# Questions at an Antibody Interface: Heavy and Light Chains on a Winged Helix Domain

The target is the ArnR1-like winged helix-turn-helix domain-containing protein from Candidatus Aramenus sulfurataquae.

Target sequence: MIIAMSERALSSPLKRRILAYLKENGPSAFKEIKDNVRVSTDSLKLALSDLEADGVVKRGKDKISLTEEGERLAGKNKLTL

Starting antibody, heavy and light variable domains, each numbered sequentially: VH: EVQLVQSGPELKKPGASVKVSCKASGYTFTGYDLNWVRQAPGQGLEWMGWIYTKDGETTYADDFKGRFVFSLDTSVSTAYLQISSLKAEDTAVYYCERPKKRNNWGQGTLVTVSS VL: DIQVTQSPSSLSASVGDRVTITCITSTDDVLLINWYQQKPGKVPKLLISGFSTLQPGVPSRFSGSGSGTDFTLTISSLQPEDVATYYCLQIILYPRTFGQGTKVEIK

Here is the predicted structure of the unmutated complex.
């Protein structure tokens, strides 16, 4: 189901931060994302690869952006009680 | 270049309805969020929710589920906020806002609800 | 919903002073915060997005920082044109939530 693949992108706090940052800022360089989501280079690379494989982010020239599905998912982050 | 131009001020009685418009120009309207933000007189900012301009999907903050409805007319690059069953506490300035690096705010629409 | 508590609610400082404004969030995990400036009679203006990304045209005396649940907007040297109310907004979880605002004045 497409919804189950989409929910993998929201499964970790780091992925949620990446989605929220990109939704708010649009296409962004790796360093801009890293500085704001505050993780190691290797952690960010891994998370971005997972998000790209899930069809949630895409890479341009030297910028990362949300896909259309990524835009929708970023608007669904809710605190689970 | 990017502009969000909102409809003019409204004076309404309790129980009436109002529809605020937010016309966009200077960019491709579809494919962006539009947020709605409320500011009661002398008070702070309150996030109401957003609408995705490509397909009309919405998210509302809990306090705005019900009487508040976001909608679009993409043929004229315009978003709408409709408030039904107006109450005195709905008196506020209502803003539309486009996020991303060319962040832009509409000029605000004052809605006054008084008997 | 996430609570965002802004402090102080108002402050008065001299030109050239360092000013700090703090937002404390009710959840203990890593959030993203936007900071907005609203001058009297004007619409809000985004200063800093995410955590520390300064928006184009915003003077470098503005900066964002934080640790844990505490997020800080710093004005390194207050100027007369910085008289405004400042708001933080948490942007990671929905619904998004503004702080209550901090009114900054020159004494």
């Amino acid at each position: 189901m497409i919804i189950a693949m989409s929910e993998r992108a929201l499964s970790s706090p780091l992925k949620r931060r990446i989605l929220a940052y990109l939704k708010e800022n649009g296409p962004s360089a790796f360093k801009e994302i890293k500085d704001n989501v505050r993780v190691s280079t290797d952690s960010l690379k891994l998370a971005l690869s997972d998000l790209e494989a899930d069809g949630v982010v895409k890479r341009g020239k030297d910028k990362i952006s949300l896909t259309e599905e990524g835009e929708r998912l970023a608007g669904k982050n809710k605190l689970t009680l | 270049e990017v502009q969000l131009v909102q409809s003019g001020p409204e004076l309404k009685k309790p129980g009436a309805s109002v529809k605020v418009s937010c016309k966009a120009s200077g960019y491709t309207f579809t494919g962006y969020d539009l947020n709605w933000v409320r500011q009661a007189p002398g008070q702070g900012l309150e996030w109401m929710g957003w609408i995705y301009t490509k397909d009309g999907e919405t998210t509302y903050a809990d306090d705005f589920k019900g009487r508040f409805v976001f909608s679009l007319d993409t043929s004229v690059s315009t978003a709408y906020l409709q408030i039904s069953s107006l109450k005195a506490e709905d008196t506020a300035v209502y803003y539309c806002e486009r996020p991303k690096k060319r962040n832009n705010w509409g000029q605000g629409t004052l809605v006054t609800v008084s008997s | 919903d996430i609570q965002v508590t802004q402090s102080p609610s108002s402050l008065s400082a001299s030109v050239g002073d360092r000013v700090t404004i703090t937002c404390i969030t009710s959840t203990d995990d890593v959030l993203l915060i936007n900071w907005y400036q609203q001058k009297p009679g004007k619409v809000p203006k985004l200063l800093i997005s995410g955590f520390s990304t300064l928006q184009p045209g915003v003077p470098s005396r503005f900066s964002g920082s934080g640790s844990g649940t505490d997020f800080t907007l710093t004005i390194s040297s207050l100027q007369p044109e910085d008289v405004a109310t400042y708001y933080c907004l948490q942007i990671i979880l929905y619904p998004r939530t503004f702080g209550q605002g901090t009114k900054v004045e020159i004494k």

Nothing here has been measured: the structures are predicted, and each verdict on binding rests on how good the predicted interface looks.

## Loops H2 and L2

Take heavy T59->A + light S49->T + light F51->R + light T53->I. Should we consider this candidate a downgrade from the starting design, our first incumbent?

Result: Yes, a plain downgrade is predicted, and the incumbent stays. In CDR-L2, T53 hydrogen-bonds to the target's Y21 and N36; I53 only packs against them. F51 packs on the target's N36 and R38, whereas R51 sits near R38 with the same positive charge. T49 keeps the bond to the target's N25, and heavy residue 59 scarcely meets the target either way. Lost polar bonds and charge repulsion may both contribute, but the four substitutions cannot be separated.

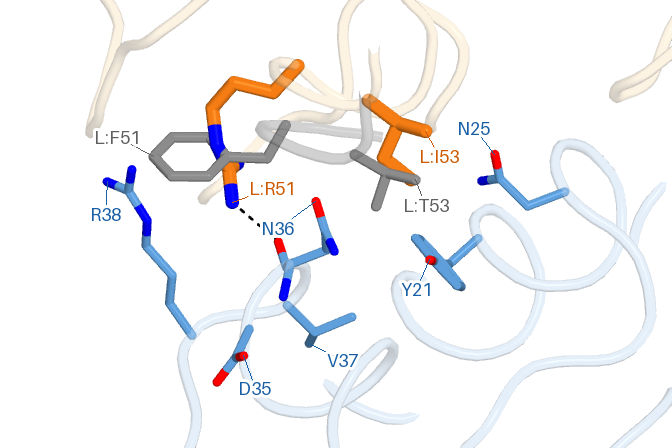
Light F51->R and T53->I, with the old side chains in gray, the new ones in orange and the target's Y21, N25, D35, N36, V37 and R38 in blue. Each close-up shows one of several predicted models, with close polar atoms joined by dashes; the description keeps to bonds found in a majority of the models.

Now stay in CDR-H2, with heavy D55->S + heavy T59->D. Does this pair weaken the interaction between binder and target?

Result: No, the predicted interaction is essentially unaffected, and the incumbent stays. Heavy D55 forms a salt bridge with the target's R72, and S55 makes no lasting contact. Residue 59 moves from a slight touch on the target's G75 to a slight touch on K78. Perhaps the R72 salt bridge contributes little, or perhaps D59, a negative charge near a lysine, offsets its loss. The pair cannot tell us which.

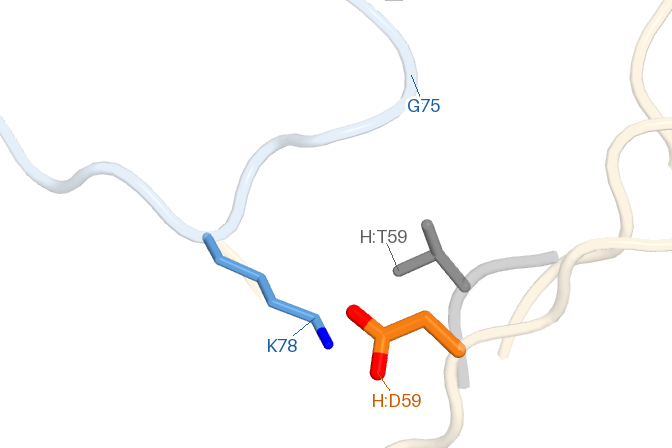
Heavy T59->D, with the target's G75 and K78.

## Loops H2, H3 and L3

What happens to binding with heavy E57->D + heavy K100->G + light V30->E + light Y94->I?

Result: It likely goes down, and by a large margin, so the incumbent stays. The variant has no reliable predicted placement, so only the old contacts can be read. Heavy K100, in CDR-H3, forms a salt bridge with the target's E71 and a side-chain hydrogen bond to the backbone of K23. Heavy E57 pairs with the target's R72 and K76, light V30 packs on R17, and light Y94 packs on G75 and N77. Glycine has no side chain to replace what K100 does, a plausible part of the loss, though four changes came together.

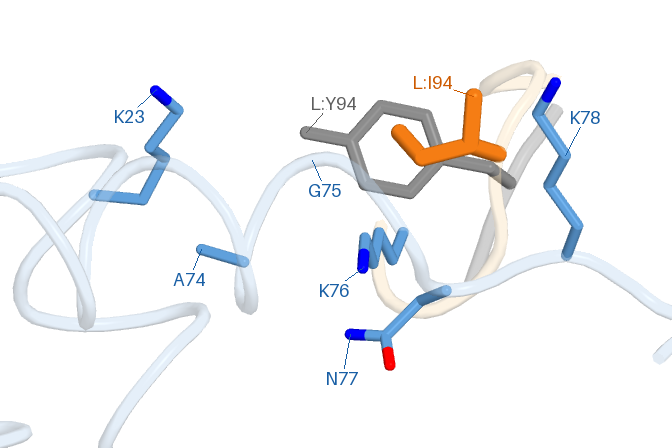
Light Y94->I, with the target's K23, A74, G75, K76, N77 and K78.

Here is a single substitution, heavy D55->Q. We would like to know whether it is a downgrade from the incumbent.

Result: Yes, a large predicted downgrade, and the incumbent stays. Glutamine is polar but uncharged, so it cannot keep the salt bridge with the target's R72. Yet S55 lost that same salt bridge, alongside T59->D, and held level. Lost charge is therefore not a sufficient explanation, and with no dependable pose for Q55, the contacts leave the size of this drop unexplained.

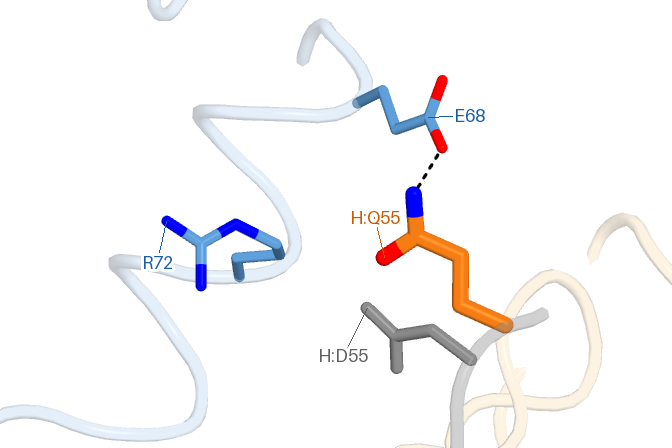
Heavy D55->Q, with the target's E68 and R72.

Turn to CDR-L3 and light Y94->A + light R96->V. Does this candidate weaken the interaction?

Result: Yes, the interaction is predicted to weaken greatly, and the incumbent stays. Light Y94 packs on the target's G75 and N77 and shares a backbone-to-backbone hydrogen bond with N77. Light R96 forms a salt bridge with the target's E24. The variant's pose is unreliable, but valine carries no charge and cannot form that salt bridge, which may explain part of the loss. Alanine also gives up most of tyrosine's surface, and the pair does not divide the blame.

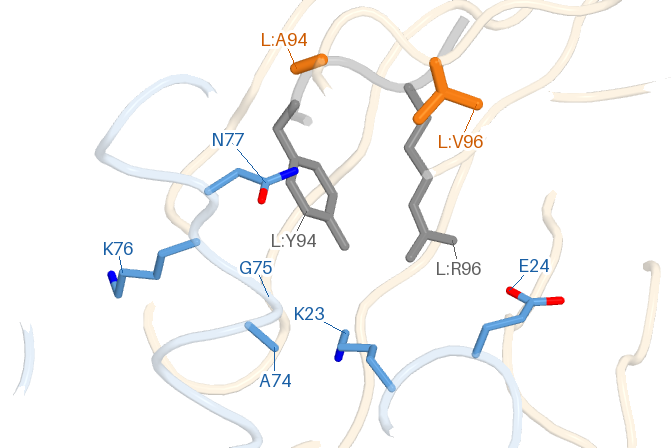
Light Y94->A and R96->V, with the target's K23, E24, A74, G75, K76 and N77.

## Loops H3, L1, L3 and H1

What happens to binding with heavy P99->V + light L31->E?

Result: It likely goes down, plainly though not drastically, and the incumbent stays. This one is a puzzle. Light E31, in CDR-L1, gains a salt bridge with the target's R17, exactly what opposite charges should do. In exchange, the hydrogen bond from residue 31's backbone to the target's R38 disappears, as does the one from heavy K100's side chain to the backbone of K23. Heavy V99 touches the target as lightly as P99 does. Those losses may outweigh the new salt bridge, but the contacts do not prove it.

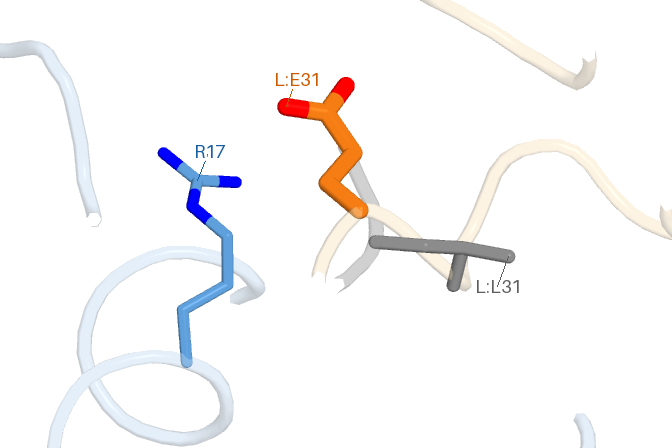
Light L31->E, with the target's R17.

Next comes light I92->Y, alone, in CDR-L3. Is it a downgrade from the incumbent?

Result: No, a predicted upgrade, and Y92 is carried forward in the new incumbent. I92 packs on the target's R17, while Y92 packs on both R16 and R17. The hydrogen bond from residue 92's own backbone to the target's N77 survives. Light Y94 loses its packing on N77, evidently a tolerable price. The likely reason is size: a broad aromatic ring can cover more of the two arginines than isoleucine can.

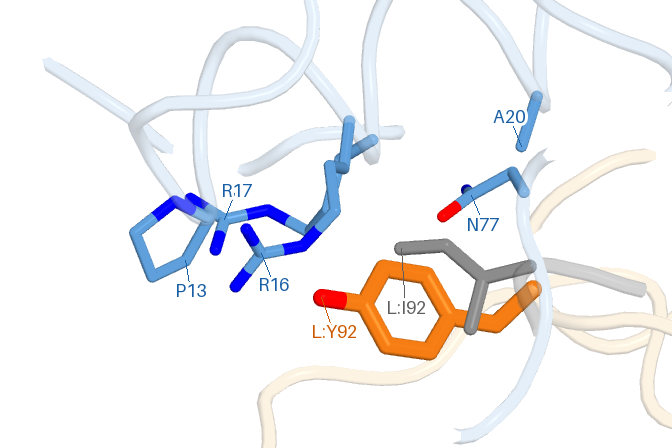
Light I92->Y, with the target's P13, R16, R17, A20 and N77.

With Y92 in place, consider heavy D33->V + light Y92->V. Does this weaken the interaction?

Result: Yes, a large predicted weakening, and the incumbent stays. Heavy D33, in CDR-H1, forms a salt bridge with the target's K23, though it also lies near the like-charged E71. Light Y92 packs on R16 and R17. No trustworthy pose shows what the valines do, but valine can neither pair with a lysine's charge nor offer an aromatic ring. Either loss could matter, and the candidate does not separate them.

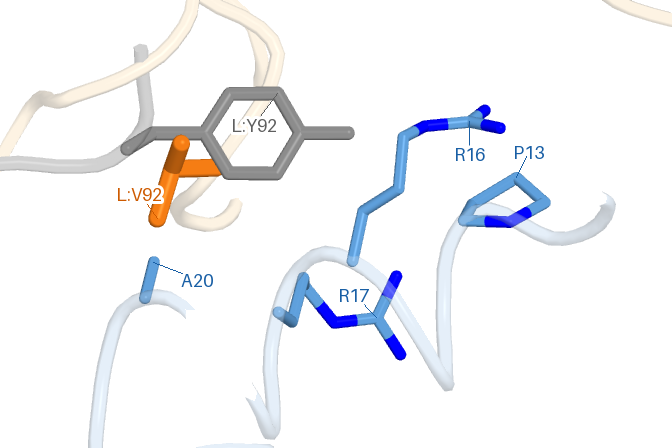
Light Y92->V, with the target's P13, R16, R17 and A20.

## Loops H3, L1 and L2

What happens to binding with heavy K101->T + light V30->E + light F51->E + light S52->Q?

Result: It likely falls a long way, and the incumbent stays. Heavy K101, in CDR-H3, forms a salt bridge with the target's E32 and hydrogen-bonds to S28. Light F51 packs on N36 and R38, and both F51 and S52 bond to N36 through their own backbones. Light V30 only grazes R17. The new pose cannot be trusted, but uncharged threonine cannot keep the salt bridge with E32, one likely cost among four joint changes.

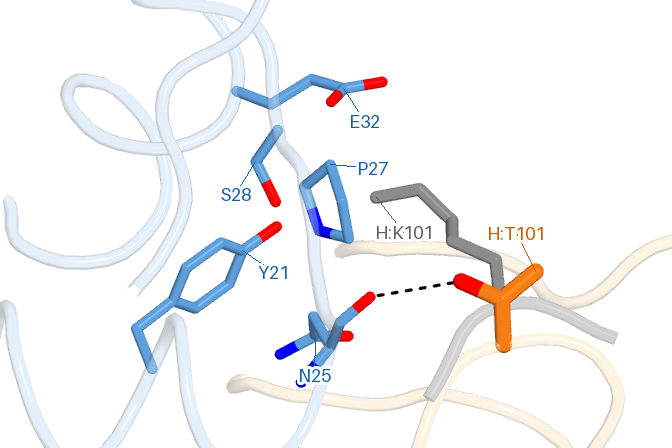
Heavy K101->T, with the target's Y21, N25, P27, S28 and E32.

Should heavy K100->H + light L32->Y + light S49->Q + light T53->S be considered a downgrade?

Result: Yes, a large one by prediction, and the incumbent stays. Heavy K100 again brings its salt bridge with the target's E71 and its bond to the backbone of K23. Light L32 packs on R17, A20 and Y21, light S49 bonds to N25, and light T53 bonds to N36. With no reliable pose, the new contacts are unknown. Histidine is shorter than lysine and less dependably charged, so a weaker hold on E71 is a fair guess, but not an isolated cause.

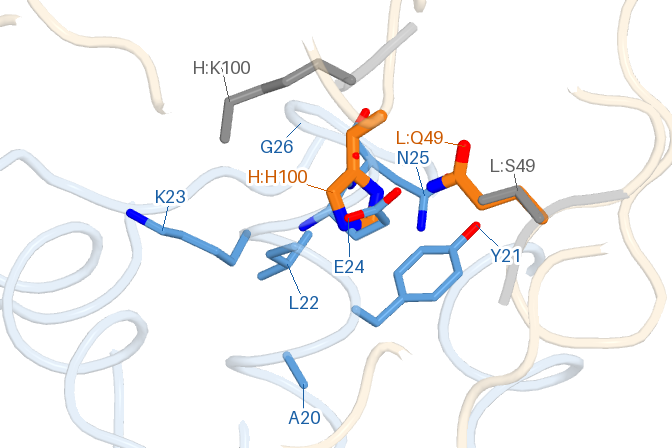
Heavy K100->H and light S49->Q, laid onto the earlier design's pose, with the target's A20, Y21, L22, K23, E24, N25 and G26.

## Loops L1, L3 and H2, and Light Residue 49

Does light L31->G + light L93->F weaken the interaction?

Result: No, the interaction is predicted to tighten, and both substitutions are carried forward. G31 keeps the hydrogen bond to the target's R38, since that bond comes from the binder's backbone. F93 packs on N77, K78 and L79, the same residues L93 meets. Light I2, near the chain's start, now also packs on L79. Phenylalanine's larger nonpolar surface may help here, but the two changes share the credit.

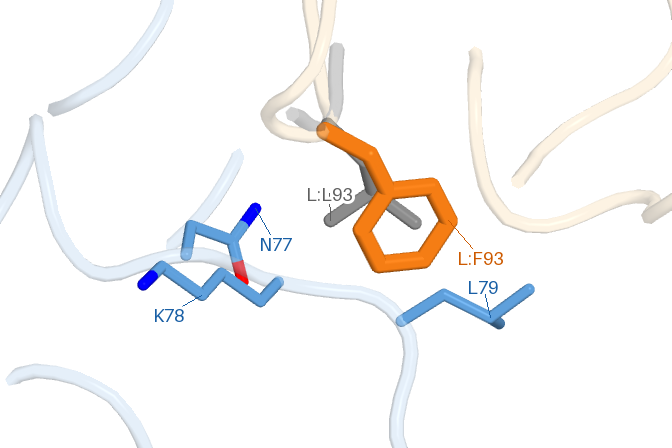
Light L93->F, with the target's N77, K78 and L79.

What happens to binding with heavy Y52->H + heavy K101->Q + light G31->S + light Y94->N?

Result: It likely drops sharply, and the incumbent stays. This time the contacts are visible. Heavy Q101 bonds to the backbone of the target's N25 but loses K101's salt bridge with E32 and its bonds to S28 and the backbone of P27. Light N94 gains bonds to the backbones of A74 and G75, and S31 gains packing on R17. Heavy H52 touches the target only lightly, as Y52 does. The lost charge pairing with E32 is the clearest suspect, though not a proven one.

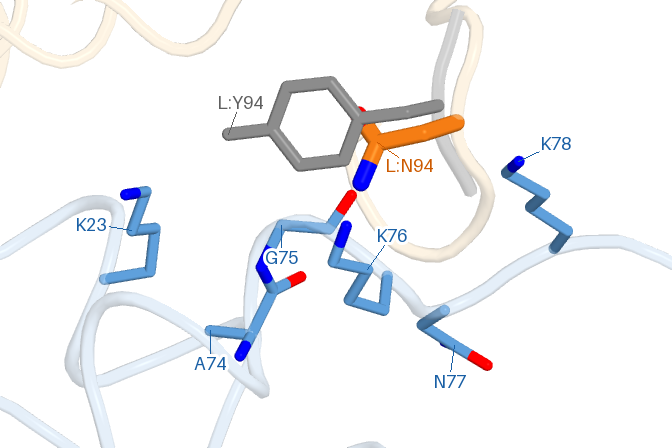
Light Y94->N, with the target's K23, A74, G75, K76, N77 and K78.

Now a lone substitution in the light framework beside CDR-L2: S49->Y. Is it a downgrade?

Result: Yes, a large predicted downgrade, and the incumbent stays. S49 hydrogen-bonds to the target's N25. Y49 loses that bond, yet packs on Y21, N25 and E32 and bonds to E32. More contact, then, but a worse prediction. The bulk of tyrosine may disturb a place that suits a small polar residue.

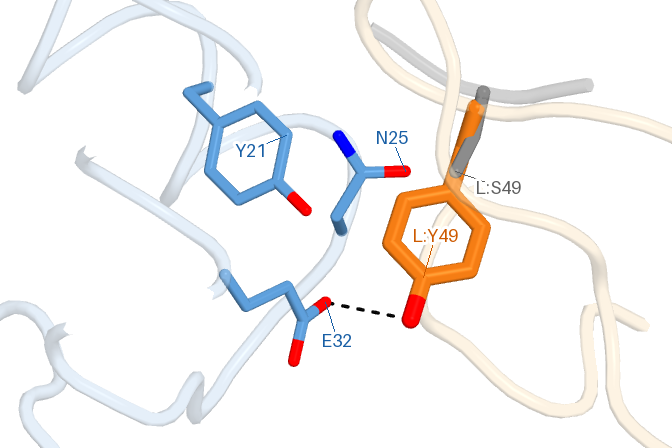
Light S49->Y, with the target's Y21, N25 and E32.

## Loops H3, L1, L3, H2 and L2

Does heavy P99->K + heavy K101->R + light D29->E + light Y94->S weaken the interaction?

Result: No, it is predicted to tighten, and all four substitutions are carried forward. Heavy K99 packs on the target's E24 and bonds to its backbone and to N25. Heavy R101 keeps the salt bridge with E32 and the bond to S28, and bonds to the backbones of N25 and P27. Light E29 forms a salt bridge with R16. Light S94 packs on K76 and keeps the backbone bond with N77. Heavy K100 gives up its packing on N25 and G26. Added charge pairing probably helps, but no single substitution earns the credit.

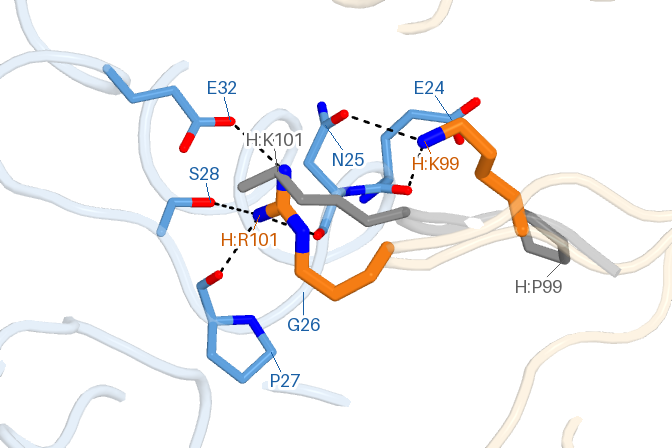
Heavy P99->K and K101->R, with the target's E24, N25, G26, P27, S28 and E32.

What happens to binding with heavy T59->I + light S49->G + light G50->E + light T53->L?

Result: It likely goes down by a large margin, and the incumbent stays. Light S49 bonds to the target's N25, and light T53 to Y21 and N36; heavy T59 and light G50 make only slight contact. The pose is unreliable, but neither glycine nor leucine has a polar side chain to replace those bonds, a possible reason within a set of four.

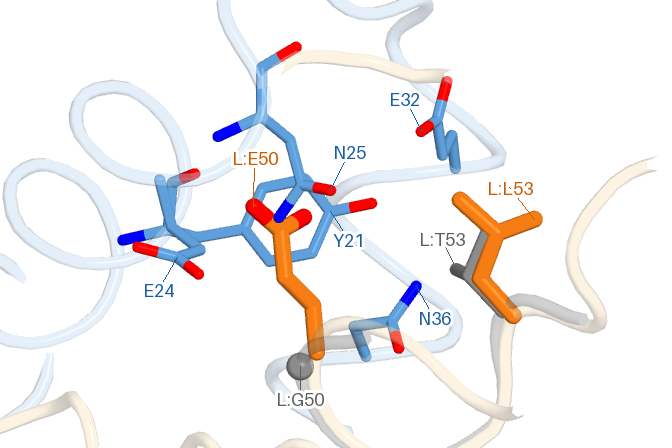
Light G50->E and T53->L, laid onto the earlier design's pose, with the target's Y21, E24, N25, E32 and N36.

## What This Target Wants from a Binder

The last incumbent is the best design overall, predicted to be far better than the start. It carries heavy P99->K and K101->R, with light D29->E, L31->G, I92->Y, L93->F and Y94->S.

Final design, heavy and light: VH: EVQLVQSGPELKKPGASVKVSCKASGYTFTGYDLNWVRQAPGQGLEWMGWIYTKDGETTYADDFKGRFVFSLDTSVSTAYLQISSLKAEDTAVYYCERKKRRNNWGQGTLVTVSS VL: DIQVTQSPSSLSASVGDRVTITCITSTDEVGLINWYQQKPGKVPKLLISGFSTLQPGVPSRFSGSGSGTDFTLTISSLQPEDVATYYCLQIYFSPRTFGQGTKVEIK

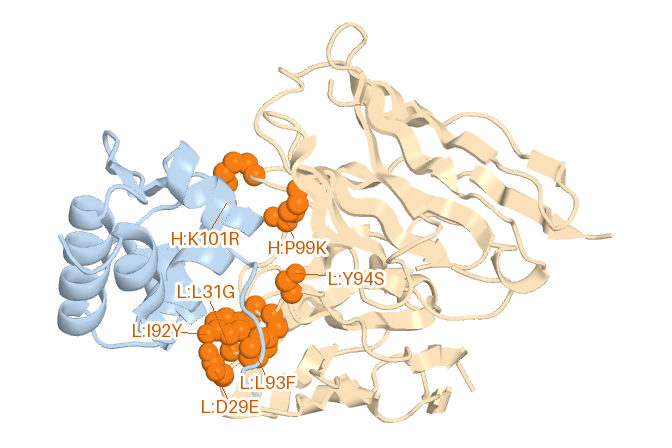
The whole final complex, target pale blue and binder pale orange, with the side chains that differ from the start as orange spheres.

The target offers charged partners, and the predictions favor answering them. In CDR-H3, position 101 wants a long positive side chain for E32: arginine appears in a winning set, while threonine and glutamine appear in losing ones. Position 100 seems to want lysine, facing E71, and position 99 accepts lysine near E24. Heavy D33 and light R96 look worth keeping for their salt bridges with K23 and E24, though each was tested only in company.

In CDR-L3, the clearest lesson is an aromatic tyrosine at 92, over R16 and R17, because that gain was isolated. Phenylalanine at 93 suits the patch around L79, with shared credit. Position 94 accepts serine, so its tyrosine is not essential.

On the light chain's other surfaces, keep residue 49 a small serine; tyrosine there fails alone. Keep T53 for its polar bonds and F51 for its packing, since their replacements appear only in losing sets. Glycine serves at 31, where the backbone does the bonding.

Avoid glutamine at heavy 55, even though the reason is unclear. And do not simply count contacts: light L31->E and S49->Y both gain some, yet their candidates are predicted to be worse.